How does a small protein grip a helical surface where oily side chains lie among charged and polar ones? It has to cover the hydrocarbon closely without stranding polar groups away from water. That is the problem posed by this site on a DUF86 domain-containing protein from the Parcubacteria group.

Target sequence: MKSDKVYCEYIISCIDKVGRFTSGMKREDFLASELVQSAVILQLLLIGELSKNLSSEFKKSTDLPWTQISGFRNRAIHNYYELELEFVWFAVQNDLFPIKEAVSK

Starting sequence of the 90-residue helical minibinder: SAEEKEEEELKKEIAEGFMSLAGKVLKNSPMKDPEDPNVKFFVELVRMAAKQSVEATKKNLRKLLKSDISEEMAKVVREALKEIEEAQAQ

The two are predicted to dock like this:
């Protein structure tokens, strides 16, 4: 079985990729780039799935809403193909740094 | 151009990323319930992959069919492949 450390490293990798994909972008740039949108959404979905593997002990040691993080899929994709781009951009701007801090400890 | 090649490689990489996740989602599904949320999630991931690269998506679906999966999983994969092929015929 993989440890919490391994899953944390995977989550960090996903967050770092989002940082590279969105580097120097404003909201308007993101909304205009389907390619970057798809790349970022993939990483958010991976973070959500990876977080489900974290132990209860690890999750309790942080101050994060892991149930909401695990549910990124339900917020990022509406009715199969409809993207919630405002949520995706909001998550990039507000949610990923706290996650990275928590999983880097 | 070099920029066009780099963008095409990124699309293929993104499609393969969605397909890798889709494969994991499918293999974790109960085998008997077609309304399993993981089956629906698999289909969503395949559709997102196909938006970036139809050919990479089809290649990965065929690879999945050749892997060690149940007949019930194989049926889901074949239905997804059929859907993509029907969408291409429009």
């Amino acid at each position: 079985m993989k440890s919490d450390k391994v899953y944390c490293e995977y989550i960090i990798s996903c967050i770092d990729k989002v940082g590279r994909f969105t580097s120097g972008m404003k909201r308007e740039d993101f909304l205009a780039s389907e390619l970057v949108q798809s790349a970022v959404i993939l990483q958010l979905l991976l973070i959500g799935e990876l977080s489900k593997n974290l132990s209860s002990e690890f999750k309790k040691s942080t101050d994060l809403p892991w149930t909401q993080i695990s549910g990124f899929r339900n917020r990022a994709i509406h009715n199969y193909y409809e993207l919630e781009l405002e949520f995706v951009w909001f998550a990039v701007q507000n949610d990923l740094f706290p996650i990275k801090e928590a999983v880097s400890k | 151009s070099a920029e066009e090649k780099e963008e095409e490689e990124l699309k293929k990489e993104i499609a393969e990323g969605f397909m890798s996740l889709a494969g994991k989602v499918l293999k974790n599904s109960p085998m008997k319930d077609p309304e399993d949320p993981n089956v629906k999630f698999f289909v969503e991931l395949v559709r997102m992959a196909a938006k970036q690269s139809v050919e990479a998506t089809k290649k990965n679906l065929r690879k999945l069919l050749k892997s060690d999966i149940s007949e019930e999983m194989a049926k889901v994969v074949r239905e997804a492949l059929k859907e993509i092929e029907e969408a291409q015929a429009q």

All structures and binding changes here are computed predictions, not experimental observations. Each candidate makes one or more swaps in the binder and is compared with the baseline, the best design so far.

What happens when a charge is reversed on the first helix? E7K puts lysine in place of binder Glu7, which rests against target Leu35.

Result: Predicted affinity is far higher, and E7K enters the baseline. Lys7 still rests on Leu35, while binder Arg47 stops packing against target Tyr81. These contacts do not explain the gain, though a positive charge may suit the neighbourhood of target Glu34.

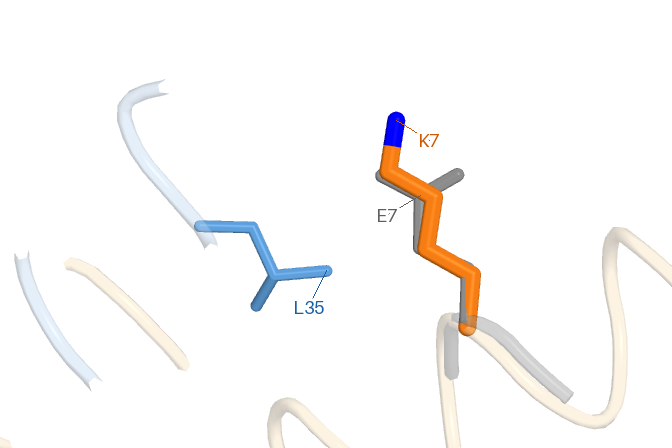
E7K beside target Leu35, with the old side chain gray, the new one orange and the target blue. Each close-up shows one of several predicted models, with close polar atoms joined by dashes; the text follows the consensus of the predictions, so the two can differ.

Is there room for an aromatic ring at binder position 14? I14Y replaces an isoleucine nestled against target Leu35, Ser38 and Ala39.

Result: This candidate is expected to be a far weaker binder and is dropped. It has no reliable modelled placement on the target. Tyrosine is plausibly too bulky for a spot so close to the target helix.

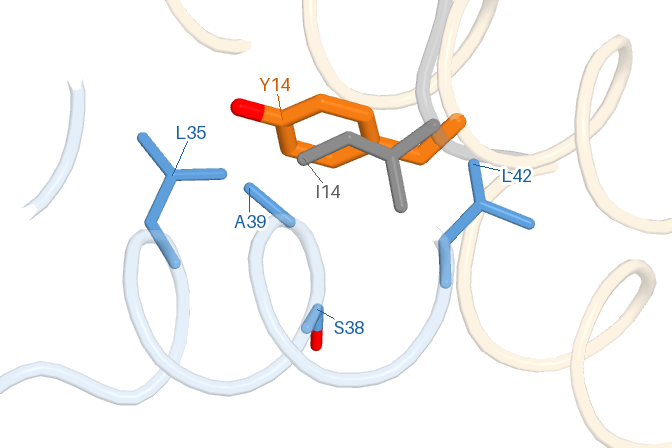
I14Y with target Leu35, Ser38, Ala39 and Leu42.

What if two glutamates become hydrophobic, as in E44V/E72F? Binder Glu44, on the second helix, lies against target Ile77, while Glu72, on the fourth, has no lasting contact with the target.

Result: The pair is predicted to be advantageous, and both swaps are kept. Val44 meets target Ile77 and Tyr80, binder Phe41 gains target Leu45, and Phe72 stays off the interface. Removing a charge from beside Ile77 may be what helps, but neither swap is tested alone.

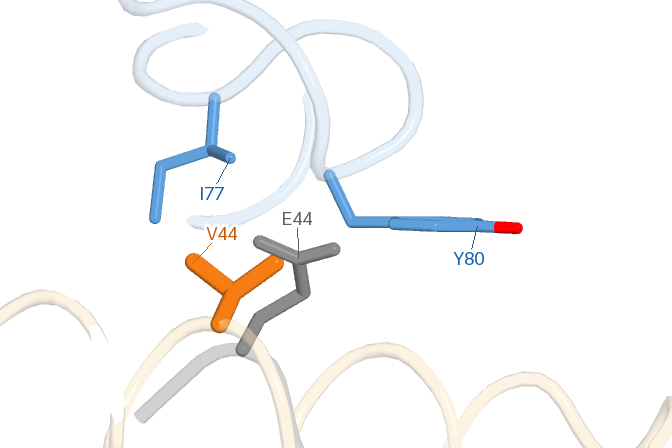
E44V with target Ile77 and Tyr80.

How does the second helix take the larger side chains of N38Q/M48W? Binder Asn38 hydrogen-bonds to target Arg73, and Met48 leans on target Ile41.

Result: Predicted affinity is lower, so the baseline stands. Gln38 keeps the hydrogen bond, and Trp48 touches target Ser38 as well as Ile41. The contacts show no obvious fault, although the rigid ring or the longer amide could fit less comfortably.

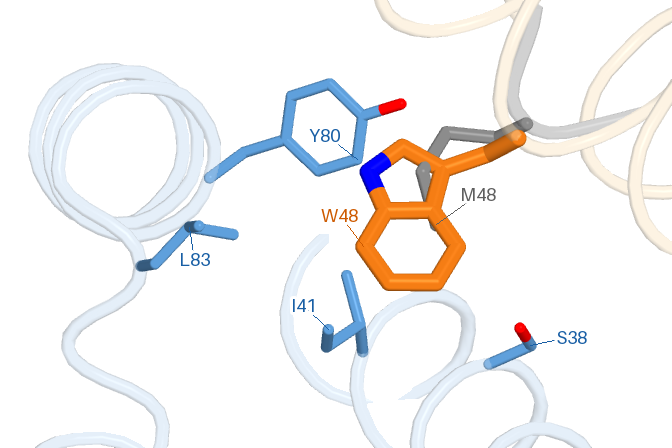
M48W with target Ser38, Ile41, Tyr80 and Leu83.

What does Q52H/A56V do? Binder Gln52 sits against target Ser38 and hydrogen-bonds to it, whereas Ala56, on the third helix, makes no regular contact.

Result: The swaps are predicted to be tolerated, with little change, and are not retained. His52 preserves the bond and also reaches target Glu34 and Leu35, while Val56 remains uninvolved. Binder Ile14 loses Ser38, and Met48 shifts from target Ile41 to Ser38, so gains and losses may cancel.

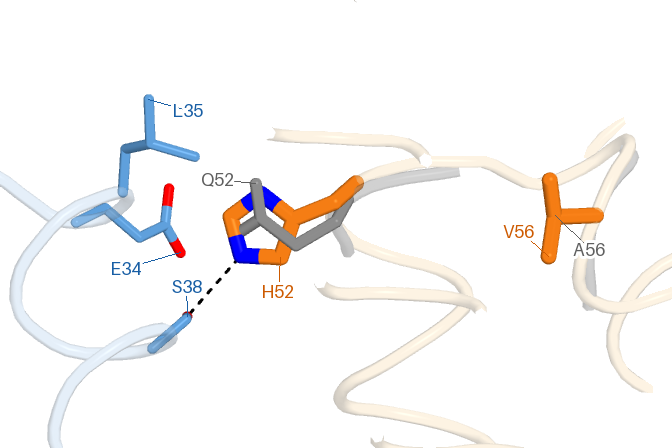
Q52H/A56V with target Glu34, Leu35 and Ser38.

What comes of pairing a bigger hydrophobe with a charge reversal in L21F/K66E? Binder Leu21 touches target Glu49, and Lys66, on the third helix, has no stable partner on the target.

Result: The combination is predicted to be harmful and is set aside. Phe21 spreads across target Leu42, Leu45, Leu46 and Glu49, but binder Phe41 cedes target Leu45 to Phe18, and Met48 leaves target Ile41 for Ser38. The ring may disturb its neighbours' packing, though the charge reversal could also contribute.

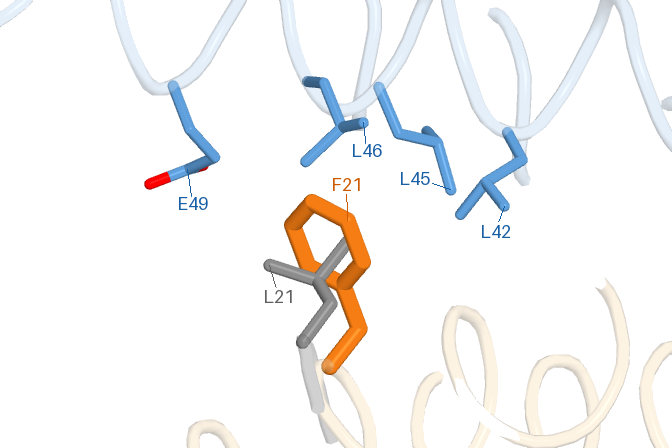
L21F with target Leu42, Leu45, Leu46 and Glu49.

Does it matter whether binder position 44 is oily or polar? V44S puts serine where valine contacts target Ile77 and Tyr80.

Result: Predicted affinity is about the same, and the baseline keeps valine. Ser44 holds both contacts and adds a hydrogen bond to the backbone of Tyr80, while binder Arg47 again lies against target Tyr81. A small, uncharged residue of either kind seems to serve.

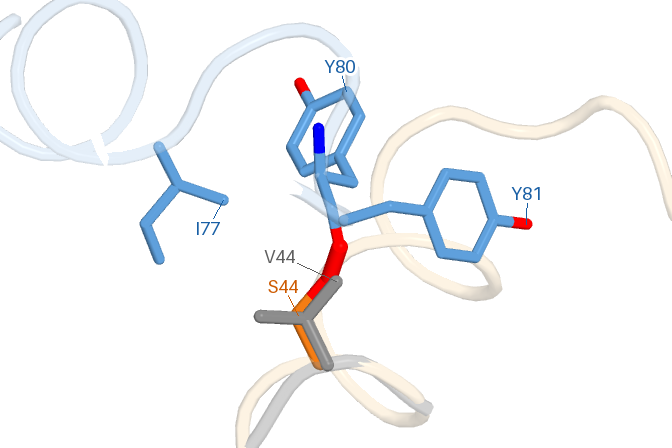
V44S with target Ile77, Tyr80 and Tyr81.

How does L10F/K40M fare? Binder Leu10 nestles against target Phe21 and Leu35, and Lys40 has no persistent target contact in this baseline.

Result: These swaps are predicted to be harmless but bring no clear gain, so neither is kept. Phe10 adds target Ala39 to the leucine's partners, Met40 grazes target Ile77, and binder Lys51 no longer packs against target Glu34. Position 10 apparently has space for a ring without needing one.

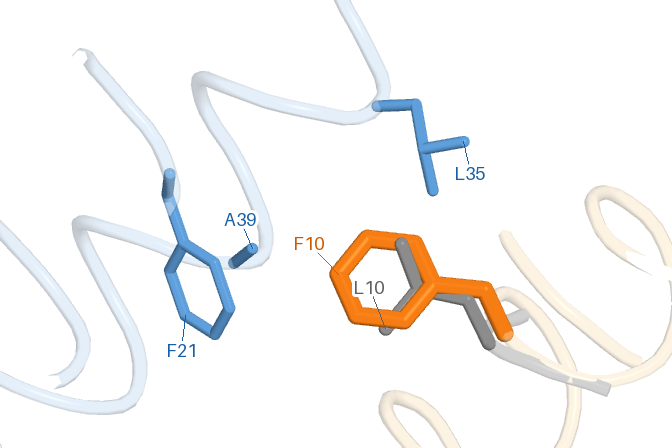
L10F with target Phe21, Leu35 and Ala39.

What if a glycine in the first helix acquires a side chain? G17D places aspartate where binder Gly17 just brushes target Leu42.

Result: The swap is predicted to be severely damaging and is rejected. Asp17 presses on Leu42, and binder Ile14 and Gln52 both lose their packing with target Ser38. The likely costs are crowding and the partial burial of a charge against hydrocarbon.

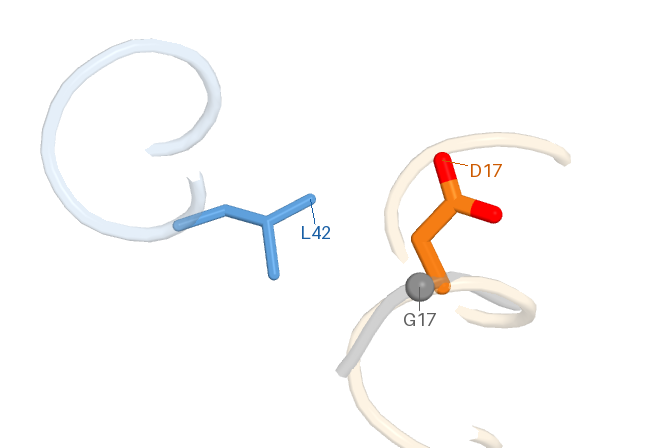
G17D with target Leu42.

What follows when P37E/M73R introduces two charges? Binder Pro37, early in the second helix, only skims target Arg73, and the binder's Met73, on the fourth helix, makes no sustained contact.

Result: This candidate is expected to be a stronger binder and becomes the baseline. Glu37 forms a backbone hydrogen bond with target Arg73, while the binder's new arginine stays out of the interface. Replacing proline may free the backbone to make that bond, but the two swaps cannot be credited separately.

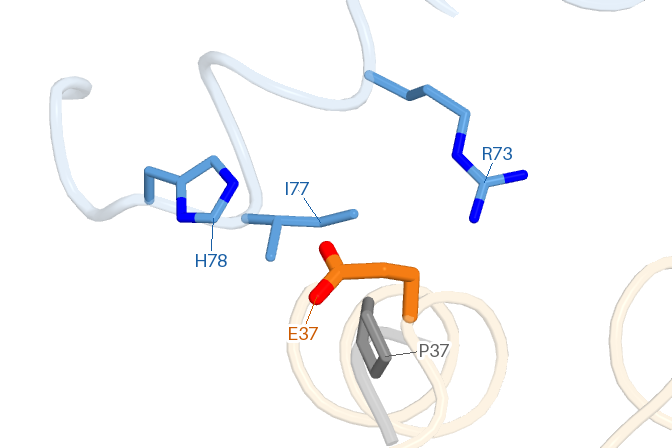
P37E with target Arg73, Ile77 and His78.

Can one small polar residue stand in for another? N38T substitutes threonine for binder Asn38, whose partner in a hydrogen bond is target Arg73.

Result: Predicted affinity is lower, and asparagine stays. Thr38 has no dependable target contact, binder Glu37 loses its backbone bond to Arg73, and packing shifts along the second helix. The shorter, branched side chain probably cannot reach the arginine as the amide does.

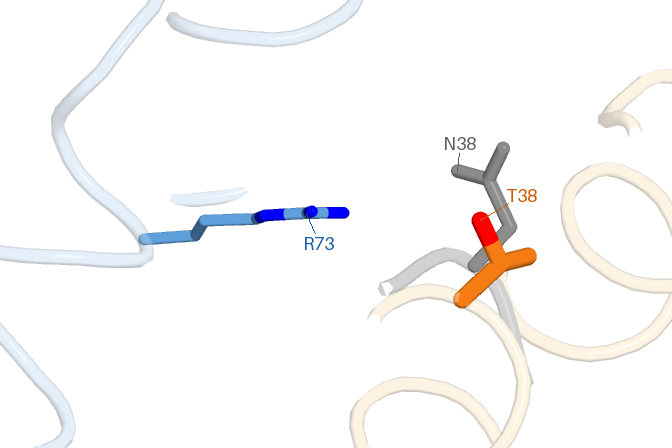
N38T with target Arg73.

How does the first helix respond to I14V/L21P? Binder Ile14 covers target Leu35, Ser38 and Ala39, and Leu21 now meets target Leu46 and Glu49.

Result: A much weaker binder is expected, and the baseline holds. Val14 loses Leu35, Pro21 touches only target Leu45, and the bond from binder Glu37 to target Arg73 disappears. Proline lacks the backbone hydrogen a helix uses, making it a reasonable suspect, though the shorter valine may share the blame.

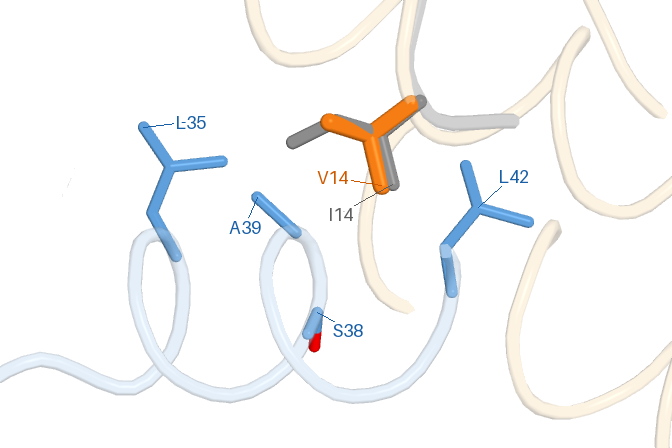
I14V with target Leu35, Ser38, Ala39 and Leu42.

What if one ring is removed and another added, as in F18K/E37Y? Binder Phe18 lies on target Ser38 and Leu42, and Glu37 has its backbone bond to target Arg73.

Result: The pair is predicted to be very harmful and is discarded. No trustworthy bound arrangement emerges, so new contacts cannot be read. Lysine would presumably be a poor cover for Leu42, but the tyrosine's share is unknown.

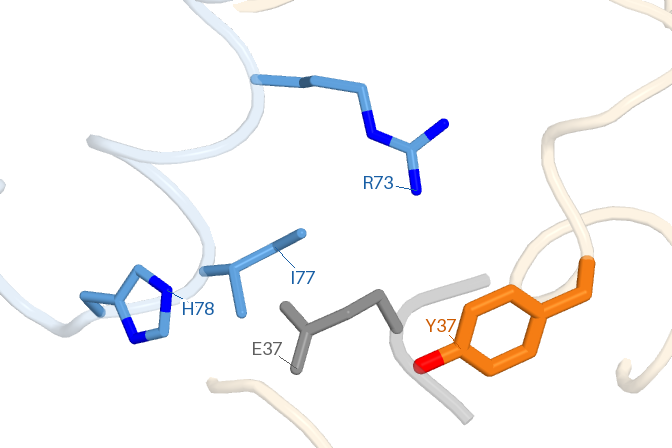
E37Y, overlaid on the baseline's pose, with target Arg73, Ile77 and His78.

What does F41L/L45R do to the middle of the second helix? Binder Phe41 contacts target Leu45, Glu49, Arg73 and Ile77, while binder Leu45 lightly touches the target's Leu45.

Result: Predicted affinity is far lower, and neither swap survives. The binder sits differently, with neither Leu41 nor Arg45 holding on to the target. Losing a ring that bridges separate stretches of the target, adding a charge beside leucine, or both could account for this.

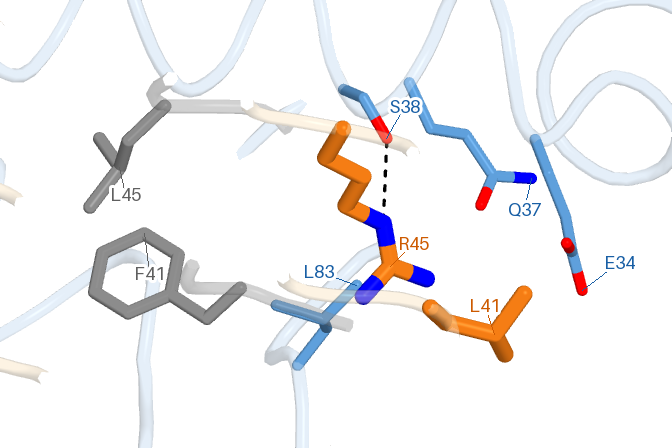
F41L/L45R, with the old binder overlaid on the new pose, near target Glu34, Gln37, Ser38 and Leu83.

What happens when K7A/G17I makes the first helix more hydrophobic? Binder Lys7 rests on target Leu35, and Gly17 is in marginal contact with target Leu42.

Result: The candidate is expected to be a far weaker binder and is left behind, with no convincing modelled complex. Taken with G17D, this suggests that position 17 lacks room even for an oily side chain, although giving up Lys7 may cost something too.

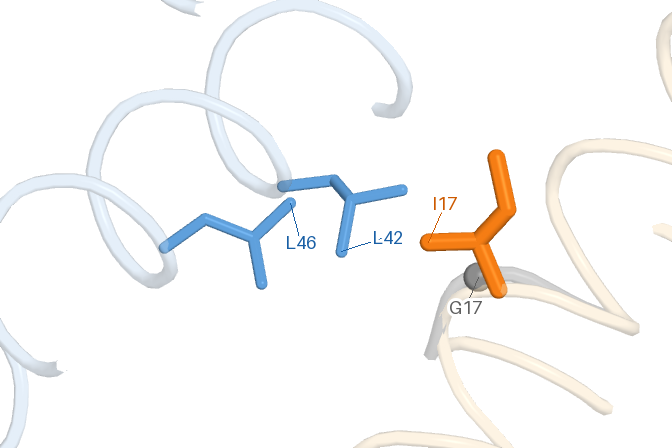
G17I with target Leu42 and Leu46.

How do the two ends of the second helix take N38W/Q52K? Binder Asn38 hydrogen-bonds to target Arg73, and Gln52 now does so to target Glu34 and Ser38.

Result: Together the swaps are predicted to be highly damaging, so the baseline is unchanged. The binder's position cannot be modelled with confidence. Tryptophan and lysine side chains donate hydrogen bonds but do not accept them as amides do, which may undo these polar attachments.

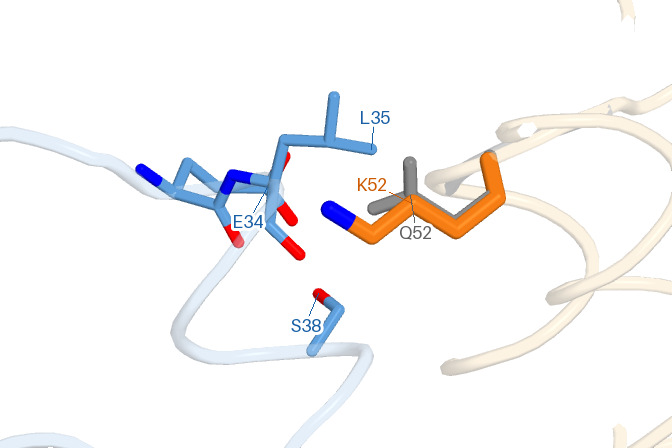
Q52K, overlaid on the baseline's pose, with target Glu34, Leu35 and Ser38.

Can packing take the place of hydrogen bonds around target Arg73? E37W/N38I replaces binder Glu37 and Asn38, both bonded to that arginine.

Result: Predicted affinity is much lower, and the candidate is dropped. Trp37 lies against the arginine, but Ile38 finds no regular partner and both bonds are gone. Binder Leu21 also loses target Glu49, and Val44 loses target Ala76. The arginine appears better served by polar partners.

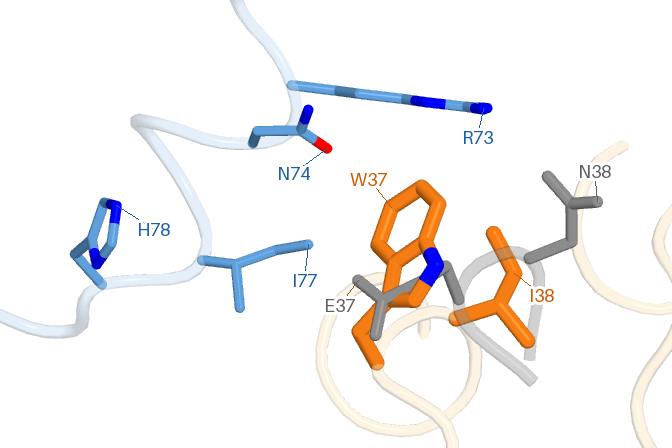
E37W/N38I with target Arg73, Asn74, Ile77 and His78.

What do a ring and an acid bring in I14F/N38E? Binder Ile14 fits against target Leu35, Ser38 and Ala39, and Asn38 bonds to target Arg73.

Result: This pair is predicted to be strongly harmful and is not adopted. Glu38 forms a salt bridge with the arginine, and Phe14 trades Ser38 for target Phe21. Binder Leu10 loses Phe21, and Gln52 loses its bond to target Glu34. Crowding at position 14 would agree with I14Y, though the glutamate may also carry a cost.

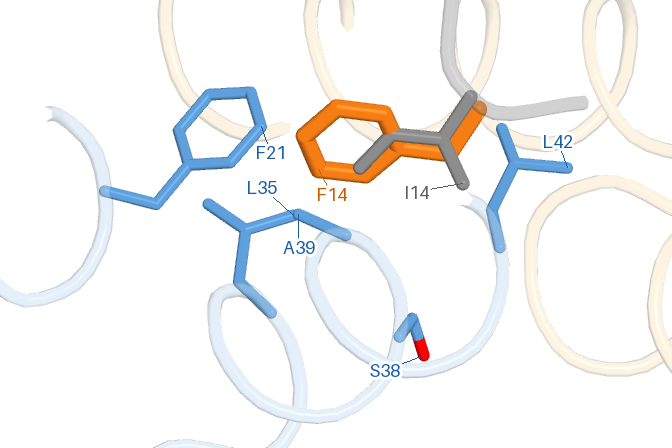
I14F with target Phe21, Leu35, Ser38, Ala39 and Leu42.

The best design in the series carries E7K/P37E/E44V/E72F/M73R, and its predicted affinity is far higher than that of the start.

Final sequence: SAEEKEKEELKKEIAEGFMSLAGKVLKNSPMKDPEDENVKFFVVLVRMAAKQSVEATKKNLRKLLKSDISEFRAKVVREALKEIEEAQAQ

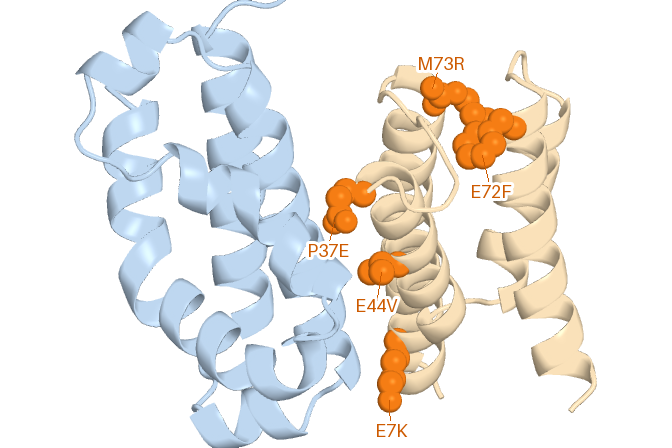
The final complex, with the target pale blue, the binder pale orange and side chains that differ from the start as orange spheres.

The predictions favor a closely fitted hydrophobic centre with polar attachments on either side. On the binder's first helix, that means Leu10 (or phenylalanine), Ile14, Phe18 and Leu21 along the target strip of Leu35, Ala39, Leu42 and Leu46, with glycine at 17 and lysine in preference to glutamate at 7. On the second, Phe41 spans target Leu45 and Ile77, Met48 covers target Ile41, and position 44 takes valine or serine. Binder Asn38 and a backbone bond at Glu37 hold target Arg73, while binder Lys51 and Gln52 engage target Glu34, with Gln52 also bonding to Ser38.

The clearest things to avoid, judging by single swaps in the binder, are tyrosine at 14, aspartate at 17 and threonine at 38. Paired swaps also caution against proline at 21, charges at 18 or 45, a smaller residue at 41 and hydrophobes at 38. On this surface, extra contacts from a larger side chain do not by themselves mean higher predicted affinity.